Side-chain changes in a minibinder against GreA

The target was transcription elongation factor GreA from Chloroflexota, possibly a single domain of it: MEAVTLTSEGYQELKAELSALQGERPGIADDIRKAAADKDFHENAPLDAAKDHQGMVEARIRQLETILKSAVVTTKKGDSAKVILGSTVTLQDLSSNEELRYTLVNPSEASPSKGKLSIDSPTGKALLSRRQGETIAVAAPAGTLHYRIARIDN

The starting design was a 64-residue minibinder: SNLLKILALKSIKYAKKYEERRGGDPKKLKDLMKEYEEKFKKNPKMKRDDYKKLKEEIKEILKQ

Predicted starting complex, target first:
Amino acid sequence: MEAVTLTSEGYQELKAELSALQGERPGIADDIRKAAADKDFHENAPLDAAKDHQGMVEARIRQLETILKSAVVTTKKGDSAKVILGSTVTLQDLSSNEELRYTLVNPSEASPSKGKLSIDSPTGKALLSRRQGETIAVAAPAGTLHYRIARIDN
Amino acid sequence: SNLLKILALKSIKYAKKYEERRGGDPKKLKDLMKEYEEKFKKNPKMKRDDYKKLKEEIKEILKQ
């Protein structure tokens, strides 16, 4: 069983979704009851559709329960501010004094134009587990880039 | 009846959410939703065969 790492906001969002789906159960049961009350149909499409819907909702509920049971929730109050998955970092380019901001994400969520940097990228790898004030060096096509970690927001 | 139509639209909505969660493009499912909303304006009655066709169309879209 592999633990899922979530931000506190992500965890609360999944809890809210689970609660909302659980709240749908009475309505789903009512839809099934209403559809089943039509005994004149040998084939009952509304009943089939209501049961299909129930299946989709219950499957999602089970998925959410599994995720939330095994979740590891990252906090902003780590004993020391380290760069982790989900961190937003402010980097200072040591050659130009330019500031850059990136949020570290899984590769599937990467969008450099939106400031979402993959943890598997050269820069992302160099940032992981680093602390505020540390300097990193990143190999790039135009040469080696040197950054200082000015700020970490977890 | 109204129930079958409501459930048909819910099916498309849930498929769209499923597609979004797995990183897919929900455009085909958004278009399908619009198509069925327009169908229900022209013919408010949904038949058993129409629901079966919708299920297959959703399945085909999600295979990609």

The site was largely helical. On the target, a small nonpolar patch of Ala45, Pro46, Ala49 and Ala50 lay among the acidic residues Asp31, Glu43, Asp48 and Asp52, with His53, Met56, Val57 and Arg60 farther along. The binder met it with Leu3, Leu4, Leu7, Lys10, Tyr14 and Arg21 from its first helix, and Arg48, Tyr51 and Lys55 from its third.

All structures and binding outcomes here were computed, and none was measured. Every change was to the binder, and each variant was built on and compared with the best design up to that point, called the reference.

Per the model, p.Leu7Ala + p.Arg48Ala probably lowered affinity sharply. Leu7 had rested on the target's Ala49, Ala50 and His53, while Arg48 had formed a salt bridge with its Glu43. The variant had no reliable pose. Alanine offers neither the reach nor the charge for those contacts, though either loss could have been responsible.

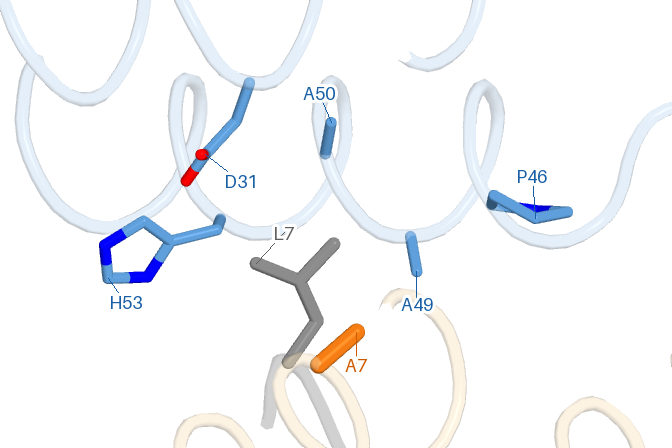
The p.Leu7Ala change overlaid on the reference pose near target Ala49, Ala50 and His53, with the old side chain gray, the new one orange and target residues blue. In every panel, a dashed line is a polar contact in that particular model; only those that persist from model to model count as bonds in the text.

The change p.Leu4Ile was predicted to enhance recognition of the target, and it was carried forward. Like leucine, isoleucine packed on the target's Ala45 and Pro46. Elsewhere, binder Arg48 gained a salt bridge with target Asp48, and binder Tyr51 settled against target Asp48 and Asp52. Branching closer to the backbone may have seated the neighbouring helix better.

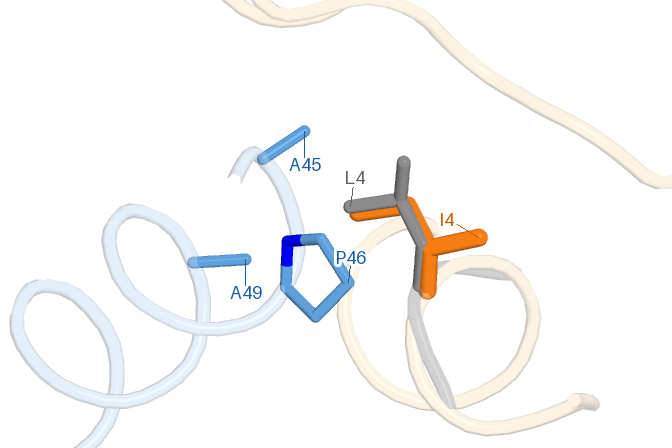
The p.Leu4Ile change beside target Ala45, Pro46 and Ala49.

For p.Tyr51Arg + p.Lys55Arg, the affinity prediction was a steep decline from the reference. Tyr51 had lain across the target's Asp48, Ala49 and Asp52 and hydrogen-bonded to Asp52, which also paired with binder Lys55. Arginines might seem suited to these acids, but no dependable complex emerged, suggesting that complementary charge alone was not enough.

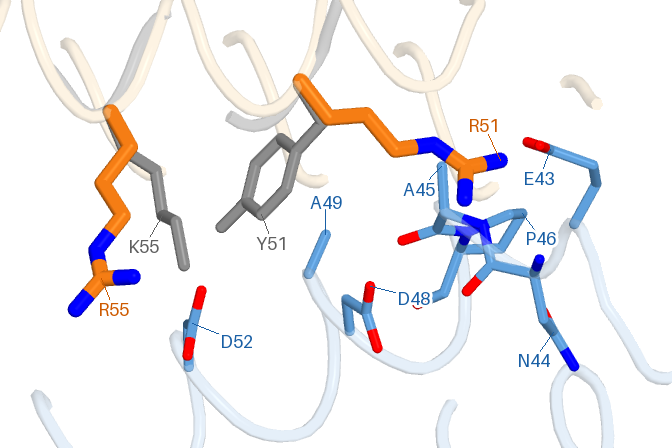
The p.Tyr51Arg + p.Lys55Arg changes overlaid on the reference pose near target Asp48, Ala49 and Asp52.

According to the model, p.Tyr51His probably weakened affinity greatly. The binder could not be placed with confidence. Histidine keeps a ring but is shorter than tyrosine, so it may have failed to present a polar group suitably to the target's Asp52.

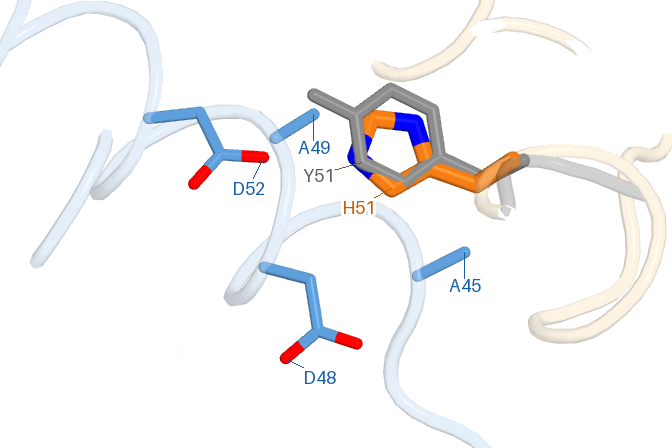
The p.Tyr51His change overlaid on the reference pose near target Asp48, Ala49 and Asp52.

Per the model, p.Arg21Lys probably impaired recognition. Lysine kept the salt bridge with the target's Glu17 and remained near the like charge of its Arg60, but no longer packed on Arg60. Binder Leu7 and Lys10 also left target His53, although Lys55 gained packing on target Asp52. Arginine's flat guanidinium group can stack against another arginine, which may explain why preserving charge was insufficient.

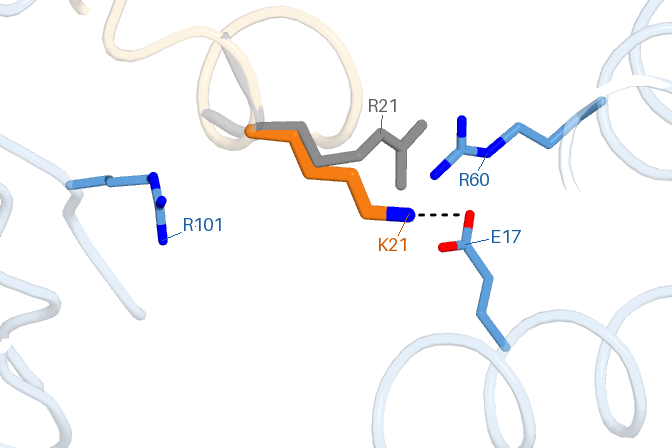
The p.Arg21Lys change near target Glu17 and Arg60, with the old binder overlaid on the new pose.

The predicted affinity of p.Tyr14Phe + p.Lys47Thr improved on the reference, and both changes were kept. Tyr14 had hydrogen-bonded to the target's Glu24 and packed on its His53, Met56 and Val57. Phenylalanine, lacking the hydroxyl, lay on Met56, Val57 and Arg60 instead, a plausible fit for a nonpolar ring. Binder position 47, in a loop, only grazed target Glu43 and Ala45 before and after. Neither change was tested alone, so the credit could not be divided.

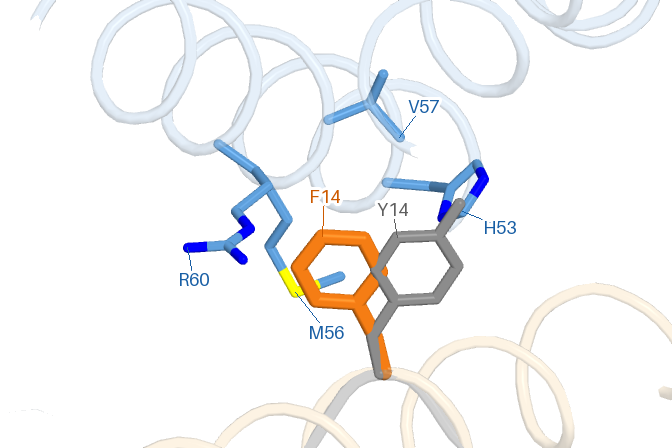
The p.Tyr14Phe change near target His53, Met56, Val57 and Arg60, with the old binder overlaid on the new pose.

By the model's estimate, p.Leu3Ile probably lowered affinity. Leu3 had touched the target's Asp31, Ala35 and Pro46, and isoleucine lost Ala35. The same swap that had helped at the adjacent position seemed a poorer match for this surface.

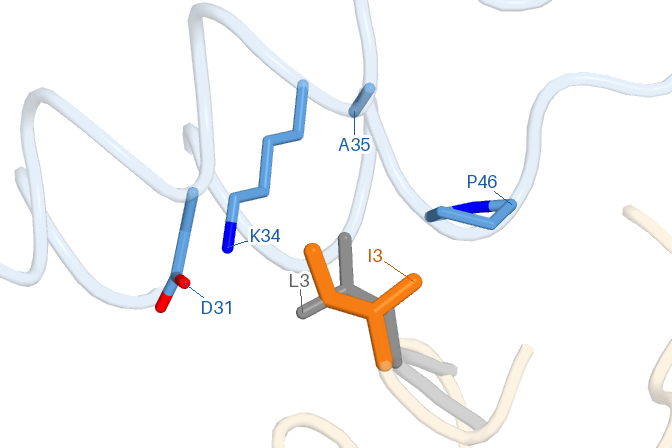
The p.Leu3Ile change beside target Asp31, Ala35 and Pro46.

The pair p.Arg22Ile + p.Arg48Leu was predicted to impair recognition severely. Binder Arg22 had no consistent contact with the target. Arg48, however, had packed on target Glu43 and Ala45, made a backbone hydrogen bond to Glu43 and formed a salt bridge with Asp48. No trustworthy pose remained. Losing the charge at position 48 was the likelier cause, though this was not isolated.

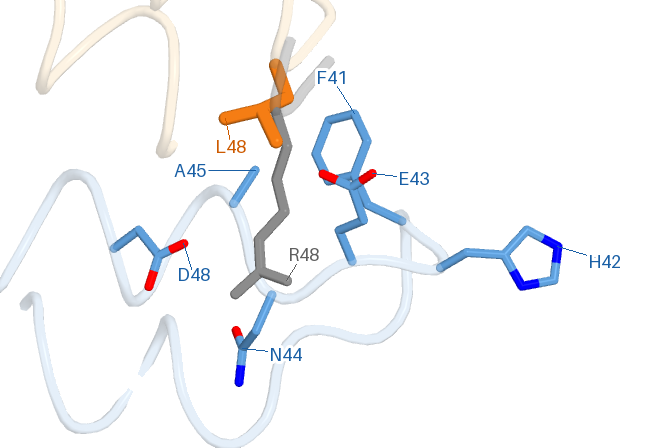
The p.Arg48Leu change near target Glu43, Ala45 and Asp48.

For p.Leu3Asn, computed affinity declined from the reference. Asparagine formed a hydrogen bond with the target's Asp31 but gave up leucine's packing on Asp31, Ala35 and Pro46. A polar bond must compete with water, and this one apparently did not repay the lost nonpolar contact.

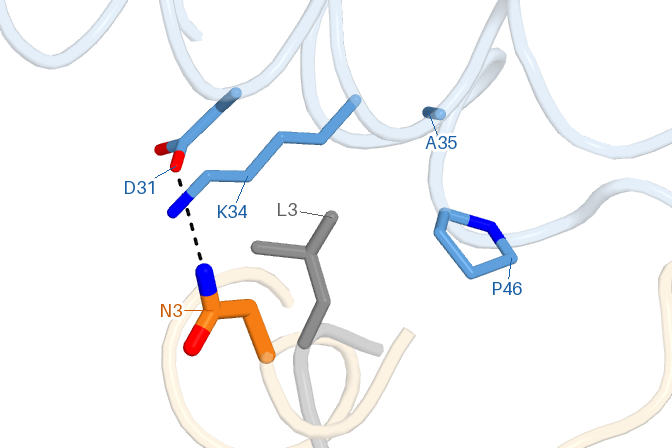
The p.Leu3Asn change beside target Asp31, Ala35 and Pro46.

Per the model, p.Leu7Phe + p.Arg48Phe probably reduced affinity by a wide margin. Phe7 added the target's Asp31 and His53 to leucine's contacts with Ala49 and Ala50. Phe48 packed on target Ala45 and Asp48, but without arginine's salt bridge or the backbone bond to Glu43. Binder Leu3 also left target Asp31, and Tyr51 left target Asp48. Those losses may have hidden any benefit from the ring at position 7.

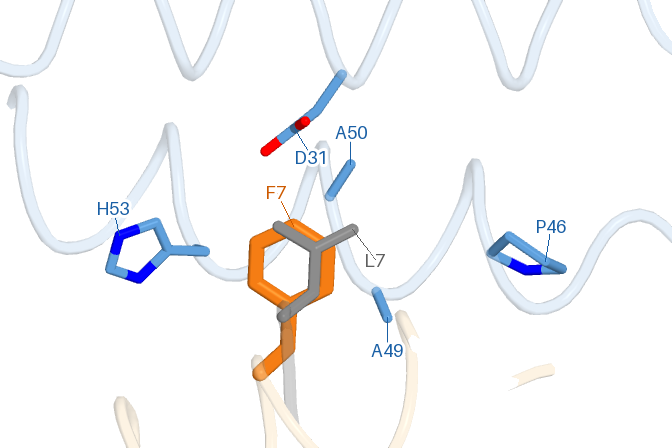
The p.Leu7Phe change among target Asp31, Ala49, Ala50 and His53.

In the model, p.Tyr51Asn probably left recognition intact, and the reference stayed as it was. Asparagine packed only on the target's Ala49 but preserved the hydrogen bond to Asp52. Other contacts rearranged: binder Lys10 gained a salt bridge with target Asp31, while binder Arg21 moved off target Arg60. The bond to Asp52 may have mattered more than the ring, although the contacts did not explain why histidine had fared so much worse.

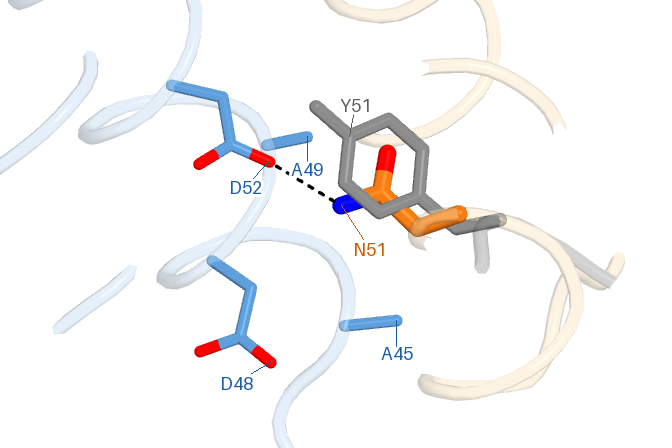
The p.Tyr51Asn change beside target Asp48, Ala49 and Asp52.

The affinity forecast for p.Lys10Ile + p.Arg21Met was a large drop from the reference. Lys10 had packed on the target's His53, and Arg21 had engaged its Glu17 and Arg60. With both replaced by nonpolar residues, the binding pose became uncertain. Removing positive charge opposite a largely acidic surface was a plausible cause.

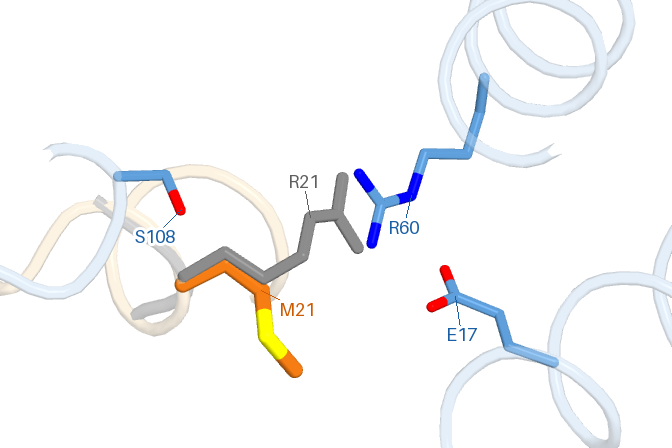
The p.Arg21Met change overlaid on the reference pose near target Glu17 and Arg60.

Per the model, p.Arg22Gln + p.Arg48Tyr probably cost a great deal of affinity. Binder position 22 still made no lasting contact. Tyr48 lay on the target's Ala45, Asp48 and Ala49 but lacked arginine's polar links. The pose shifted, taking binder Leu3 off target Pro46 and loosening Tyr51's packing on target Asp48 and Asp52. Again, bulk seemed a poor substitute for charge at position 48.

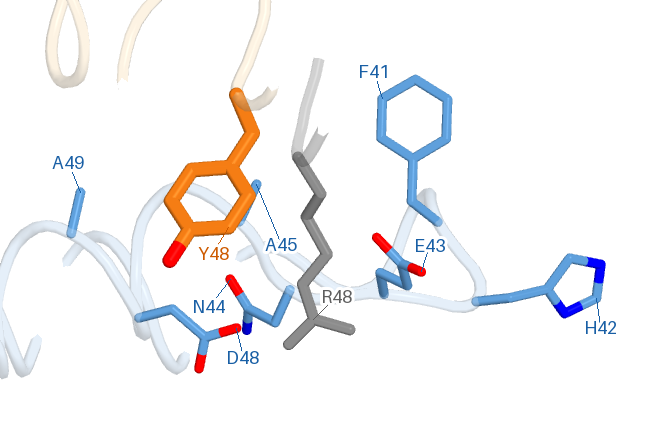
The p.Arg48Tyr change near target Glu43, Ala45, Asp48 and Ala49.

The change p.Leu7Lys was predicted to damage recognition heavily, and it yielded no convincing pose. Leucine had covered the target's Ala49 and Ala50, whose methyl groups offer nothing to offset a buried charge. Despite the acids around it, this spot appeared to need an uncharged side chain.

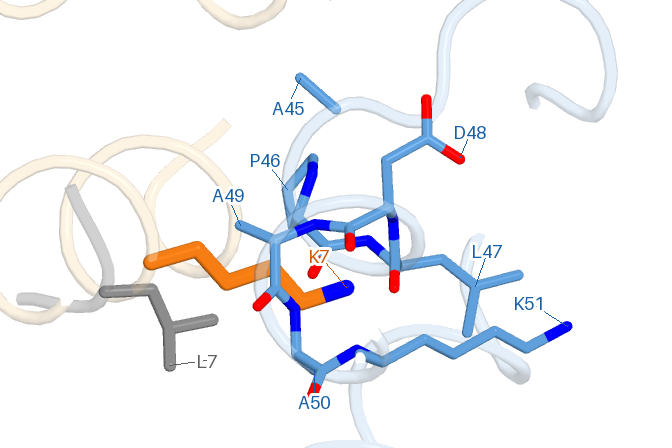
The p.Leu7Lys change overlaid on the reference pose near target Pro46, Ala49 and Ala50.

For p.Arg21Asp + p.Tyr51Val, predicted affinity fell far below the reference. Asp21 reversed the electrostatics, pairing with the target's Arg60 but facing the like charge of its Glu17. Val51 packed on target Ala45, Asp48 and Ala49 and could not hydrogen-bond to Asp52. The binder shifted, and new packing by its Phe14 and Lys55 apparently did not compensate. Either change could have driven the decline.

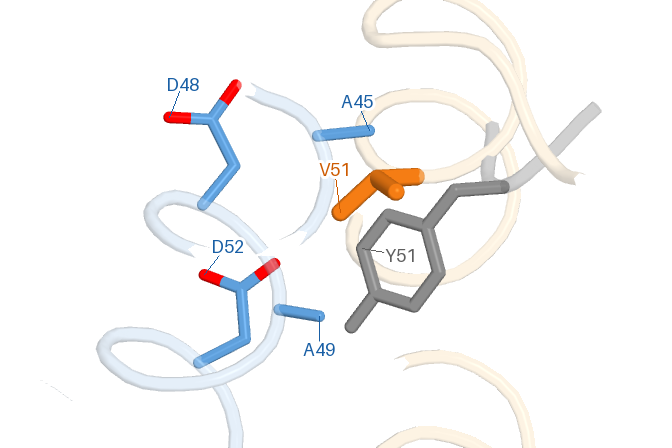
The p.Tyr51Val change beside target Ala45, Asp48, Ala49 and Asp52.

According to the model, p.Leu7Met + p.Arg21Tyr probably lowered affinity drastically. No pose was well supported. Methionine is a flexible substitute for the leucine on the target's Ala49 and Ala50, whereas tyrosine cannot reproduce arginine's salt bridge with its Glu17. This pointed toward binder position 21, without settling the matter.

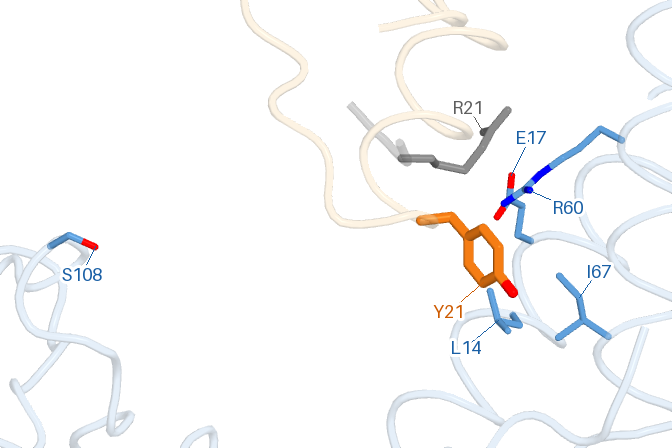
The p.Arg21Tyr change overlaid on the reference pose near target Glu17 and Arg60.

Per the model, p.Leu3Val + p.Leu7Val probably left recognition about the same, and the pair was not adopted. Val3 kept the target's Pro46 and traded Asp31 and Ala35 for Lys34. Val7 kept target Ala49 and Ala50 and added Asp31. Binder Lys10 also paired with target Asp31, Phe14 reached target His53, and Arg48 bonded to the backbone of target His42. These gains may have balanced the smaller side chains.

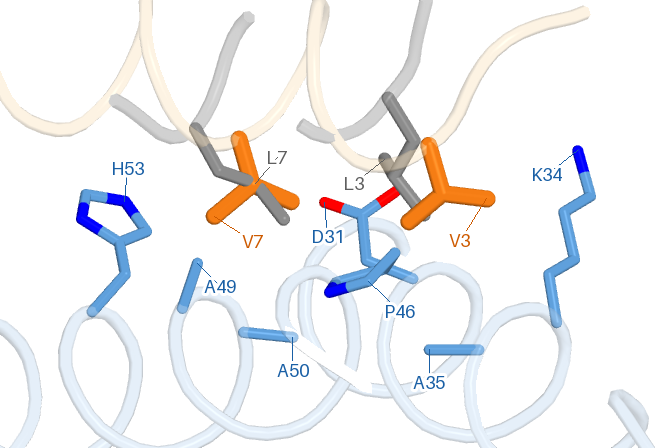
The p.Leu3Val + p.Leu7Val changes among target Asp31, Lys34, Pro46, Ala49 and Ala50.

For p.Leu7Tyr, the affinity prediction was an improvement, and this variant became the reference. Tyrosine retained the target's Ala49 and Ala50, extended to its His53 and Asp31, and hydrogen-bonded to Asp31. Binder Lys10 gained a salt bridge with target Glu24 and Phe14 reached target His53, while Leu3 let go of target Pro46. Tyrosine seemed to suit a nonpolar floor with an acidic rim, covering one with its ring and meeting the other with its hydroxyl.

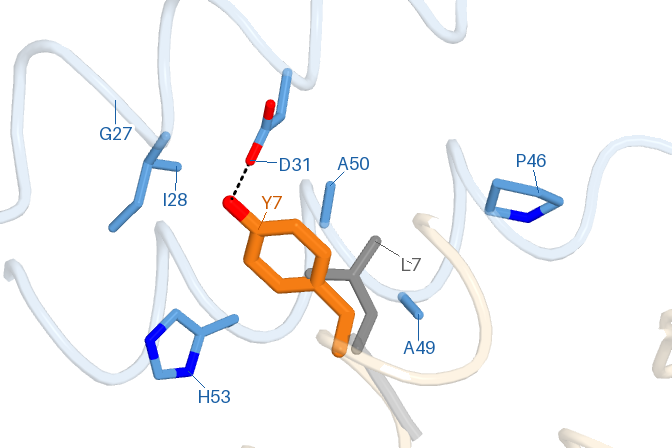
The p.Leu7Tyr change among target Asp31, Ala49, Ala50 and His53.

By the model's estimate, p.Asn2Lys + p.Ile4Leu probably reduced affinity steeply. Binder position 2 had no stable contact in either form. Leu4 kept the target's Ala45 but lost Pro46, which binder Leu3 picked up. Binder Arg48 lost its bonds to target Glu43 and Asp48, and Tyr51 came off Asp48. This roughly reversed the gains seen with p.Leu4Ile, although Lys2 may also have contributed.

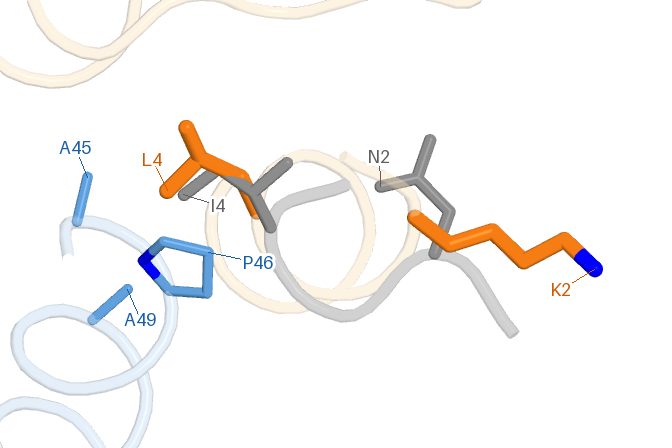
The p.Asn2Lys + p.Ile4Leu changes, with target Ala45, Pro46 and Ala49 drawn.

The best design overall carried p.Leu4Ile + p.Leu7Tyr + p.Tyr14Phe + p.Lys47Thr. It had a confidently modelled interface and was predicted to bind far better than the starting design.

Its sequence was: SNLIKIYALKSIKFAKKYEERRGGDPKKLKDLMKEYEEKFKKNPKMTRDDYKKLKEEIKEILKQ

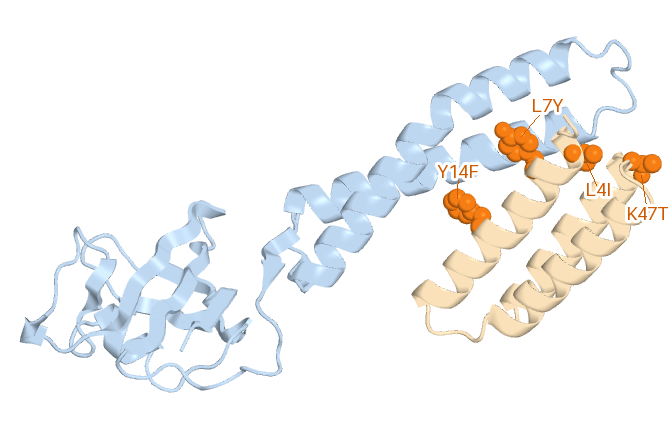
The final complex, with the target pale blue, the binder pale orange and the side chains that differ from the start as orange spheres.

Against this target, the predictions favored nonpolar packing along the binder's first helix. Position 4 did best with isoleucine on target Ala45 and Pro46, and position 7 with tyrosine spanning target Ala49, Ala50 and His53 and bonding to Asp31. Leucine was preferred at position 3, although valine was tolerated alongside Val7. Phenylalanine at position 14 lay on target His53, Met56, Val57 and Arg60, but its advantage was seen only together with Thr47.

Around that core, the predictions favored polar partners for the target's acids: binder Arg21 for Glu17, Arg48 for Asp48, and a hydrogen-bonding tyrosine or asparagine at position 51 for Asp52. Binder Lys10 and Lys55 paired with target Glu24 and Asp52, though neither was varied alone. The single changes to avoid were lysine at position 7 or 21, histidine at 51, and isoleucine or asparagine at 3. Every variant that removed the positive charge at binder position 21 or 48 also fared far worse, always in company with a second change, so the predictions favored keeping both arginines.